Designing a Three-Helix Binder Against a Mobilization Protein

Trp105 is the most distinctive residue of this site: a broad aromatic side chain on a target surface otherwise made mostly of leucines, isoleucines, asparagines and lysines. The target is a mobilization protein from Lactobacillaceae, possibly shown here as a single domain, and its helices form a long greasy groove with polar and charged residues along it. The binder is a 72-residue minibinder of three helices, of which helix 1 and helix 3 do most of the touching. No laboratory measurement enters this account; the structures and the effects on binding are all computed predictions. Each trial changes the template, meaning the best design so far, and a mutation is kept only if the new design is predicted to bind better.

Target sequence: MNPNVKRNMVQVRLNDAEMKQFEAVKLSLSEKTNAATLRELIRLAPLTEEQSQTQVKHLLKEYDDLDAKISALMWDSSNVTKNLNEIAHAANIAKNNDPTNEDTWNWIIQQLQQAFPTIQQLNQLCNETKSYLKKGLDEIGSA

Starting binder, the first template: MSVLEKKVRMIDKFQEAISYVEQNLISESPEELIEALEEARDEIEELGDDEETSELGEFFMKNLDALIRIFQ

The first trial places arginine in place of Glu5 and valine in place of Ile11, both on helix 1 of the binder. Glu5 rests against the target's Leu137, while Ile11 packs against the target's Cys126, Thr129 and Lys130. If both mutations go ahead, the template is predicted to remain the better binder by a wide margin. The model finds no dependable placement for the new pair. One possible reason is that valine, being smaller than isoleucine, fills less of the space beside Cys126.

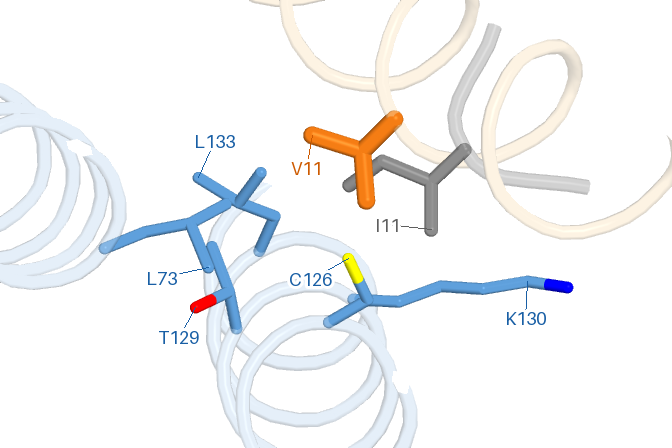
Valine in place of the binder's Ile11, with the old side chain in gray, the new one in orange and the target's Leu73, Cys126, Thr129, Lys130 and Leu133 in blue. These views use one predicted model apiece and draw its polar contacts as dashes; the text goes by what most predictions agree on, which may be fewer bonds.

The second trial combines glutamine in place of Glu22, aspartate in place of Glu52 and histidine in place of Asn63. Glu22, on helix 1, packs on the target's Phe116 and hydrogen-bonds to its Gln120. Glu52 sits in a loop with no steady contact. Asn63, on helix 3, hydrogen-bonds to the target's Thr81 and also touches Leu84. Within the binder, these changes are predicted to decrease affinity for the target greatly, and the modelled interface is no longer reliable. Histidine is bulkier than asparagine and may fit poorly beside Thr81, but the trial cannot separate the three.

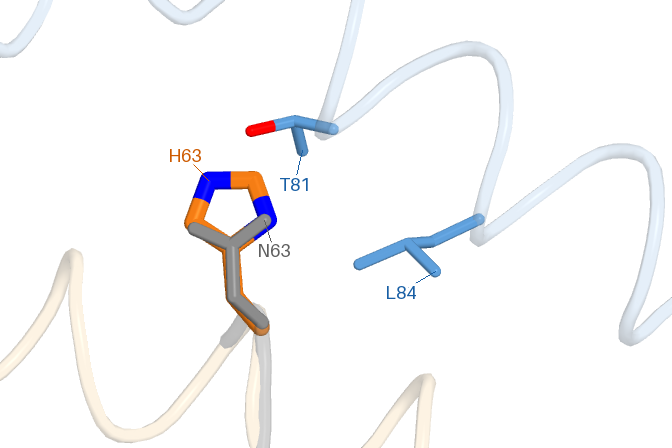
Histidine in place of the binder's Asn63, laid onto the earlier design's pose, near the target's Thr81 and Leu84.

The third trial again has valine in place of Ile11, now with arginine in place of Pro30 and arginine in place of Leu56. Pro30 starts helix 2 and leans on the target's Trp105; Leu56, on helix 3, packs on the target's Ile70. Introducing the three together is expected to lower binding severely, with no trustworthy arrangement of the new side chains. A likely contributor is the charge that arginine brings to places where the template offers nonpolar side chains.

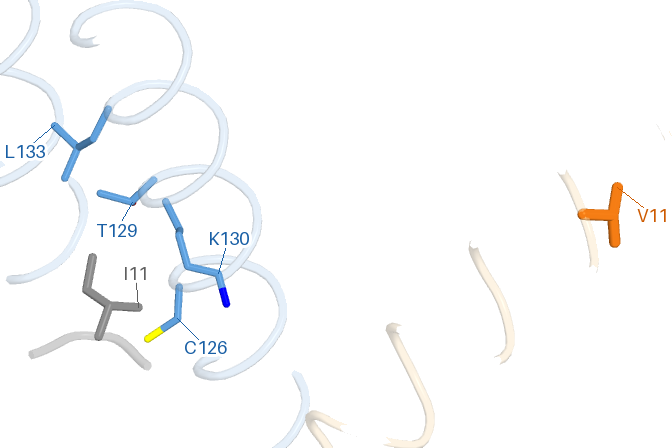
Valine in place of the binder's Ile11, laid onto the earlier design's pose, near the target's Cys126, Thr129, Lys130 and Leu133.

The fourth trial puts valine in place of Gln15 and serine in place of Asn63. Gln15 is the most richly bonded residue of helix 1: its side chain hydrogen-bonds to the target's Asn123, including that residue's backbone, and to Asn127 and Lys130, and it packs on Cys126. Asn63 holds its place by Thr81 and Leu84. If these mutations go ahead, the template is predicted to be much the stronger binder. The variant's contacts cannot be read with confidence. Valine's side chain cannot form hydrogen bonds, which probably leaves the target's polar groups here unsatisfied.

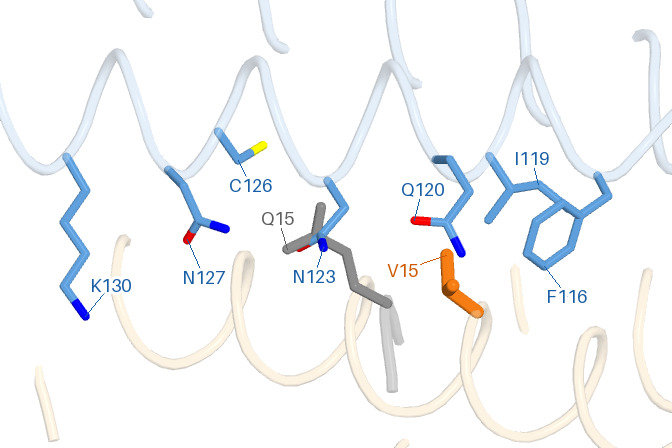
Valine in place of the binder's Gln15, near the target's Phe116, Ile119, Gln120, Asn123, Cys126, Asn127 and Lys130.

The fifth trial returns to Gln15, this time with lysine in its place, and adds methionine in place of Phe71. Phe71 lies near the end of helix 3, against the target's Trp105 and Leu112. Within the binder, this pair is predicted to decrease affinity for the target by a large amount, and the model gives no clear pose. Lysine can hydrogen-bond, but its positive charge would sit near the target's Lys130, and like charges repel.

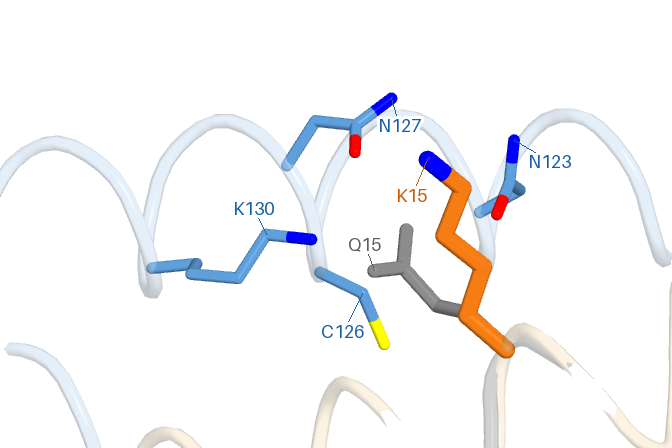
Lysine in place of the binder's Gln15, laid onto the earlier design's pose, near the target's Asn123, Cys126, Asn127 and Lys130.

The sixth trial has proline in place of Leu25 and phenylalanine in place of Ile70. Leu25, on helix 1, packs on the target's Ile109, Leu112 and Phe116. Ile70, on helix 3, packs on Ile87, Ala88 and Leu112, while its backbone hydrogen-bonds to Lys95. Introducing both is predicted to lower binding drastically, and the new contacts stay unresolved. Proline tends to disrupt helices, so the damage may reach beyond position 25 itself.

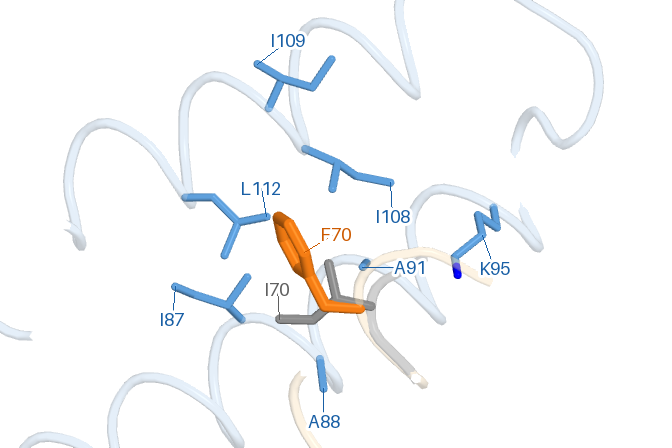
Phenylalanine in place of the binder's Ile70, laid onto the earlier design's pose, near the target's Ile87, Ala88, Ala91, Lys95, Ile108, Ile109 and Leu112.

The seventh trial changes three helix 1 residues: tyrosine in place of Asp12, phenylalanine in place of Leu25 and serine in place of Ile26. Asp12 forms a salt bridge with the target's Lys130, Leu25 packs as before, and Ile26 only grazes Ile109 and Gln113. If the three go ahead, the template is expected to outperform the result by far, since no stable picture of the altered interface emerges. Tyrosine lacks the negative charge that pairs with Lys130, which may account for part of the loss.

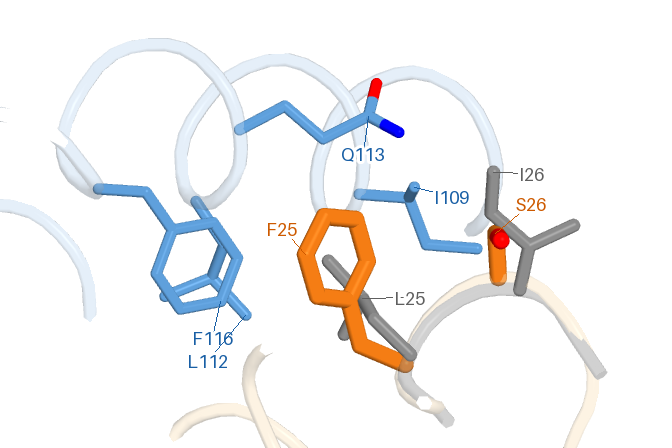
Phenylalanine in place of the binder's Leu25 and serine in place of its Ile26, laid onto the earlier design's pose, near the target's Ile109, Leu112, Gln113 and Phe116.

The eighth trial brings histidine in place of Lys7, isoleucine in place of Glu55 and valine in place of Phe71. Lys7, on helix 1, makes a salt bridge with the target's Asp67 and packs on Ile70; Glu55, on helix 3, packs on Met74; Phe71 covers Trp105 and Leu112. Within the binder, the combination is predicted to decrease affinity for the target heavily, and its side chains cannot be placed reliably. Histidine is often uncharged near neutral pH, so it may be a weaker partner for Asp67.

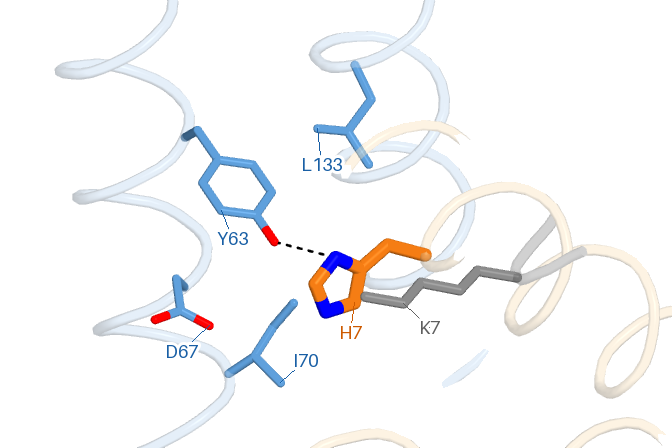
Histidine in place of the binder's Lys7, near the target's Tyr63, Asp67, Ile70 and Leu133.

The ninth trial pairs glutamate in place of Leu4 with isoleucine in place of Val8. Leu4, near the start of helix 1, packs on the target's Tyr63, Leu66 and Leu137; Val8 packs on Lys130, Leu133 and Lys134. Introducing both is predicted to leave binding roughly intact, so the template stays unchanged. Glu4 gives up Tyr63 and Leu66 but touches Leu133 and Leu137, and Ile8 keeps all of valine's contacts. Isoleucine probably fits because it is nonpolar like valine and only slightly larger.

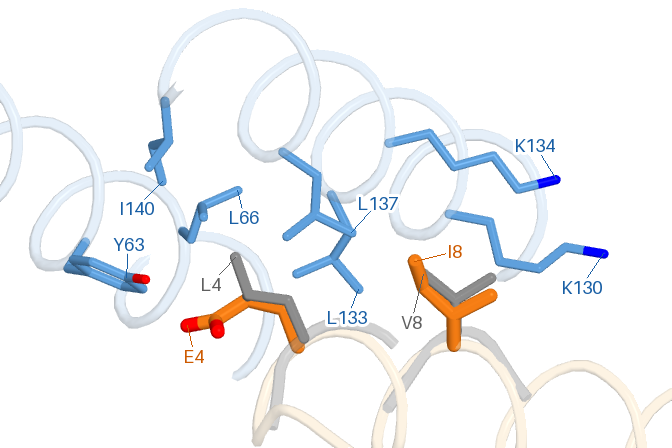
Glutamate in place of the binder's Leu4 and isoleucine in place of its Val8, near the target's Tyr63, Leu66, Lys130, Leu133, Lys134, Leu137 and Ile140.

The tenth trial keeps Leu4, repeats isoleucine in place of Val8 and adds arginine in place of Lys7. Lys7 and Val8 have the contacts already described. If this pair goes ahead, the template is predicted to be outperformed, and both mutations are carried forward. Arg7 retains the salt bridge with Asp67 and the packing on Ile70, as expected for one positive side chain replacing another, and Ile8 again keeps its neighbors. These direct contacts are unchanged, so they do not explain the gain.

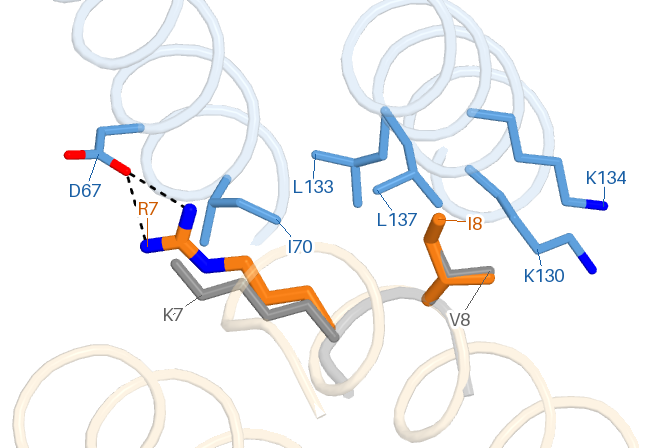
Isoleucine in place of the binder's Val8 and arginine in place of its Lys7, near the target's Asp67, Ile70, Lys130, Leu133, Lys134 and Leu137.

The eleventh trial introduces tyrosine in place of Ile11 and threonine in place of Val21. Ile11 still packs on Cys126, Thr129 and Lys130, and Val21 makes only slight contact with the target's Phe116. Within the binder, the two changes are predicted to decrease affinity for the target strongly, without a usable pose. Tyrosine is much larger than isoleucine and may crowd this spot, though threonine's share is unknown.

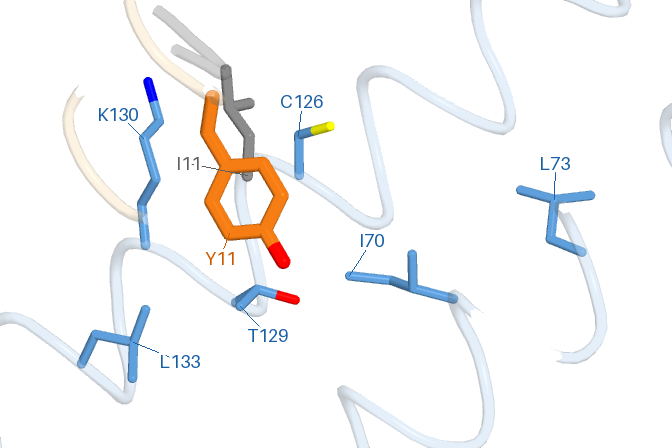
Tyrosine in place of the binder's Ile11, near the target's Ile70, Leu73, Cys126, Thr129, Lys130 and Leu133.

The twelfth trial sets alanine in place of Arg7 and leucine in place of Glu55. Arg7 holds the salt bridge with the target's Asp67, and Glu55 packs on Met74. Introducing both is predicted to lower binding profoundly, and the model commits to no arrangement. Alanine has neither the charge to pair with Asp67 nor the length to cover Ile70, a plausible part of the cause.

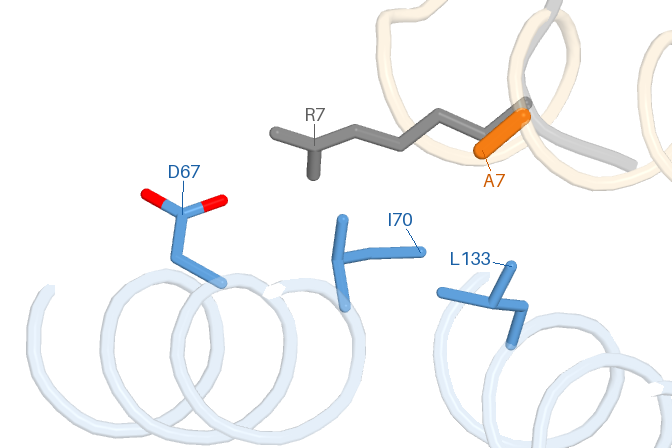
Alanine in place of the binder's Arg7, laid onto the earlier design's pose, near the target's Asp67, Ile70 and Leu133.

The thirteenth trial joins isoleucine in place of Glu22 with leucine in place of Ala66. Glu22 packs on the target's Phe116 and hydrogen-bonds to Gln120; Ala66, on helix 3, packs on Leu84 and Asn85. If they go ahead, the new design is predicted to be the better binder, so both enter the template. Ile22 keeps Phe116 without the hydrogen bond, and Leu66 touches the same two residues as alanine, while the binder's Arg69 loses a hydrogen bond to Asn85. A nonpolar side chain may suit Phe116 better than a charged one, but the pair is not separated.

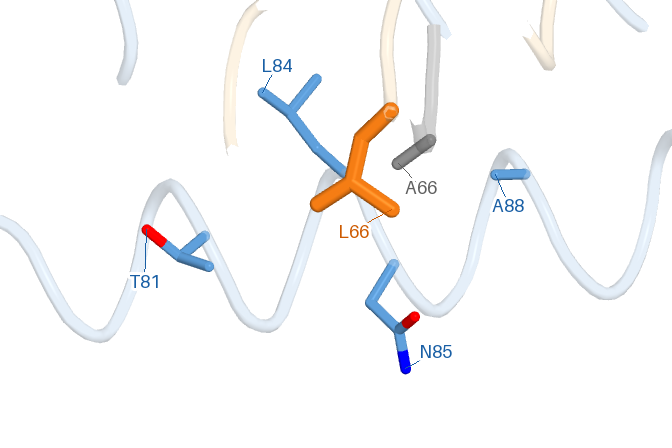
Leucine in place of the binder's Ala66, near the target's Thr81, Leu84, Asn85 and Ala88.

The fourteenth trial has leucine in place of Phe14 and histidine in place of Gln15. Phe14 packs on the target's Leu122, next to Gln15 with its hydrogen bonds to Asn123, Asn127 and Lys130. Within the binder, this double change is predicted to decrease affinity for the target very markedly, and the interface model loses its certainty. Histidine is polar, yet its rigid ring may not replace glutamine's flexible side chain.

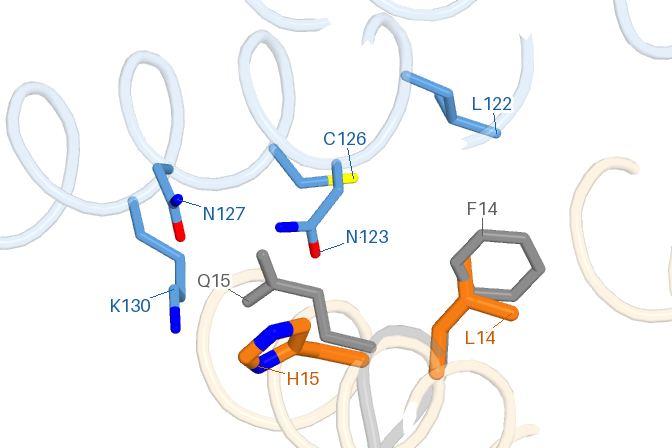
Histidine in place of the binder's Gln15 and leucine in place of its Phe14, laid onto the earlier design's pose, near the target's Leu122, Asn123, Cys126, Asn127 and Lys130.

The fifteenth trial combines tyrosine in place of Leu25, isoleucine in place of Lys62 and tyrosine in place of Arg69. Leu25 now packs on the target's Ile109, Leu112, Gln113 and Phe116; Lys62 packs on Thr81; Arg69 reaches Lys95 through a backbone hydrogen bond. Introducing all three is predicted to leave binding about where it was, and none is kept. Tyr25 loses Leu112 but hydrogen-bonds to Gln113, Ile62 hardly meets Thr81, and Tyr69 packs on Ala88 and Asn92, with a hydrogen bond to Asn92. New polar contacts may offset the lost packing.

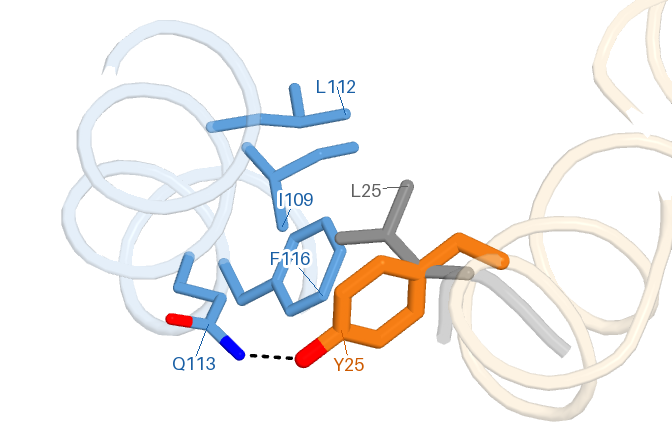
Tyrosine in place of the binder's Leu25, near the target's Ile109, Leu112, Gln113 and Phe116.

The sixteenth trial uses valine in place of Leu25, glutamate in place of Ile26 and alanine in place of Leu66, restoring the starting residue there. Leu25 has the four contacts just listed, Ile26 barely meets Ile109 and Gln113, and Leu66 packs on Leu84 and Asn85. If these go ahead, the template is predicted to be surpassed, and all three are carried forward. Val25 lets go of Leu112 but keeps the rest, Glu26 gains a hydrogen bond to Gln113, and Ala66 keeps Leu84 as Arg69 regains its bond to Asn85. The added polar contacts may help, though no single mutation can claim the gain.

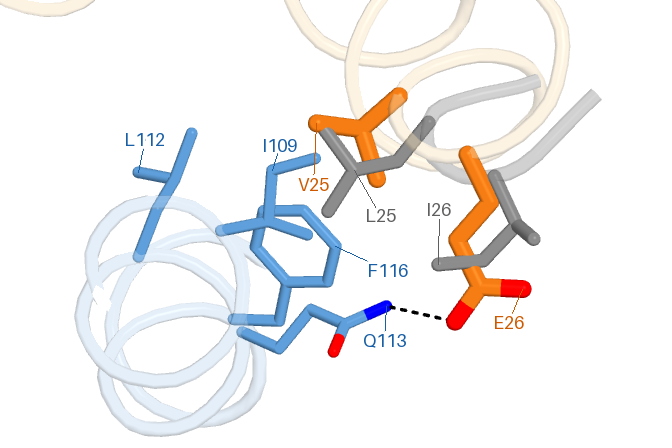
Valine in place of the binder's Leu25 and glutamate in place of its Ile26, near the target's Ile109, Leu112, Gln113 and Phe116.

The seventeenth trial replaces three helix 1 residues: glutamine in place of Ile8, leucine in place of Phe14 and leucine in place of Gln15. Ile8 packs on the target's Leu133 and Lys134, Phe14 on Leu122 and Cys126, and Gln15 keeps its hydrogen bonds. Within the binder, the trio is predicted to decrease affinity for the target enormously, and no contacts can be assigned. Leucine at position 15 cannot hydrogen-bond through its side chain, a probable part of the problem.

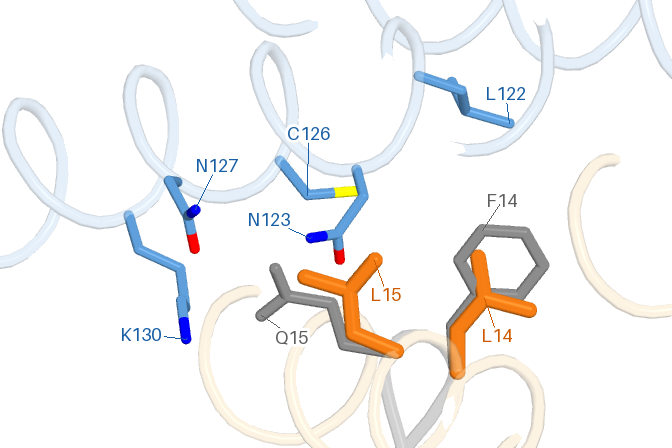
Leucine in place of the binder's Gln15 and leucine in place of its Phe14, laid onto the earlier design's pose, near the target's Leu122, Asn123, Cys126, Asn127 and Lys130.

The overall best is therefore the design from the sixteenth trial. It differs from the start by Arg7, Ile8, Ile22, Val25 and Glu26, and is predicted to bind far better.

Final binder: MSVLEKRIRMIDKFQEAISYVIQNVESESPEELIEALEEARDEIEELGDDEETSELGEFFMKNLDALIRIFQ

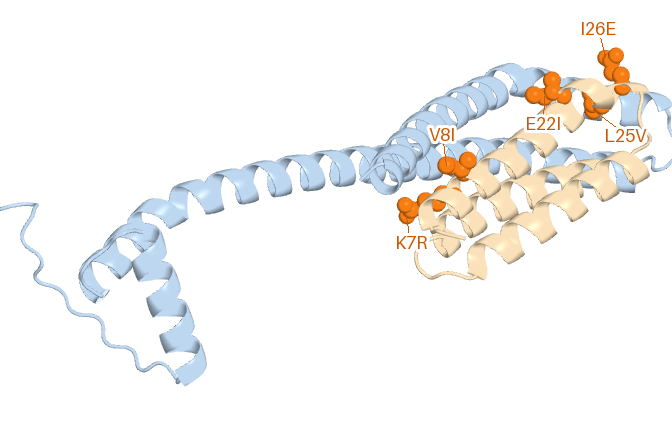
The whole final complex, with the target in pale blue, the binder in pale orange and the side chains that differ from the start as orange spheres.

The predictions favor a binder whose helix 1 alternates greasy and polar contacts with this target. Position 15 is best left as glutamine, hydrogen-bonded to the target's Asn123, Asn127 and Lys130: valine, lysine, histidine and leucine all appear only in heavily losing designs. Position 11 favors isoleucine, since sets containing valine or tyrosine fail too. Keep Phe14 against Leu122 and Asp12 paired with Lys130. Each of these losses came with companion mutations, so the advice is strong but not proven residue by residue.

Position 7 wants a long, positive side chain near Asp67 and Ile70; arginine is in the best design, while histidine and alanine occur in failures. Position 8 wants a nonpolar branched residue against Leu133, and position 22 accepts isoleucine against Phe116. Position 25 is more forgiving, with leucine, valine and tyrosine all workable, but proline is best avoided. Glutamate at position 26 can reach Gln113. On helix 3, small alanine suffices at position 66, and Asn63, Leu56, Ile70 and Phe71 are safest kept, as is Pro30 beside Trp105, though their individual roles remain untested. Above all, avoid putting charge where the binder packs nonpolar side chains, or removing polar groups that already have partners.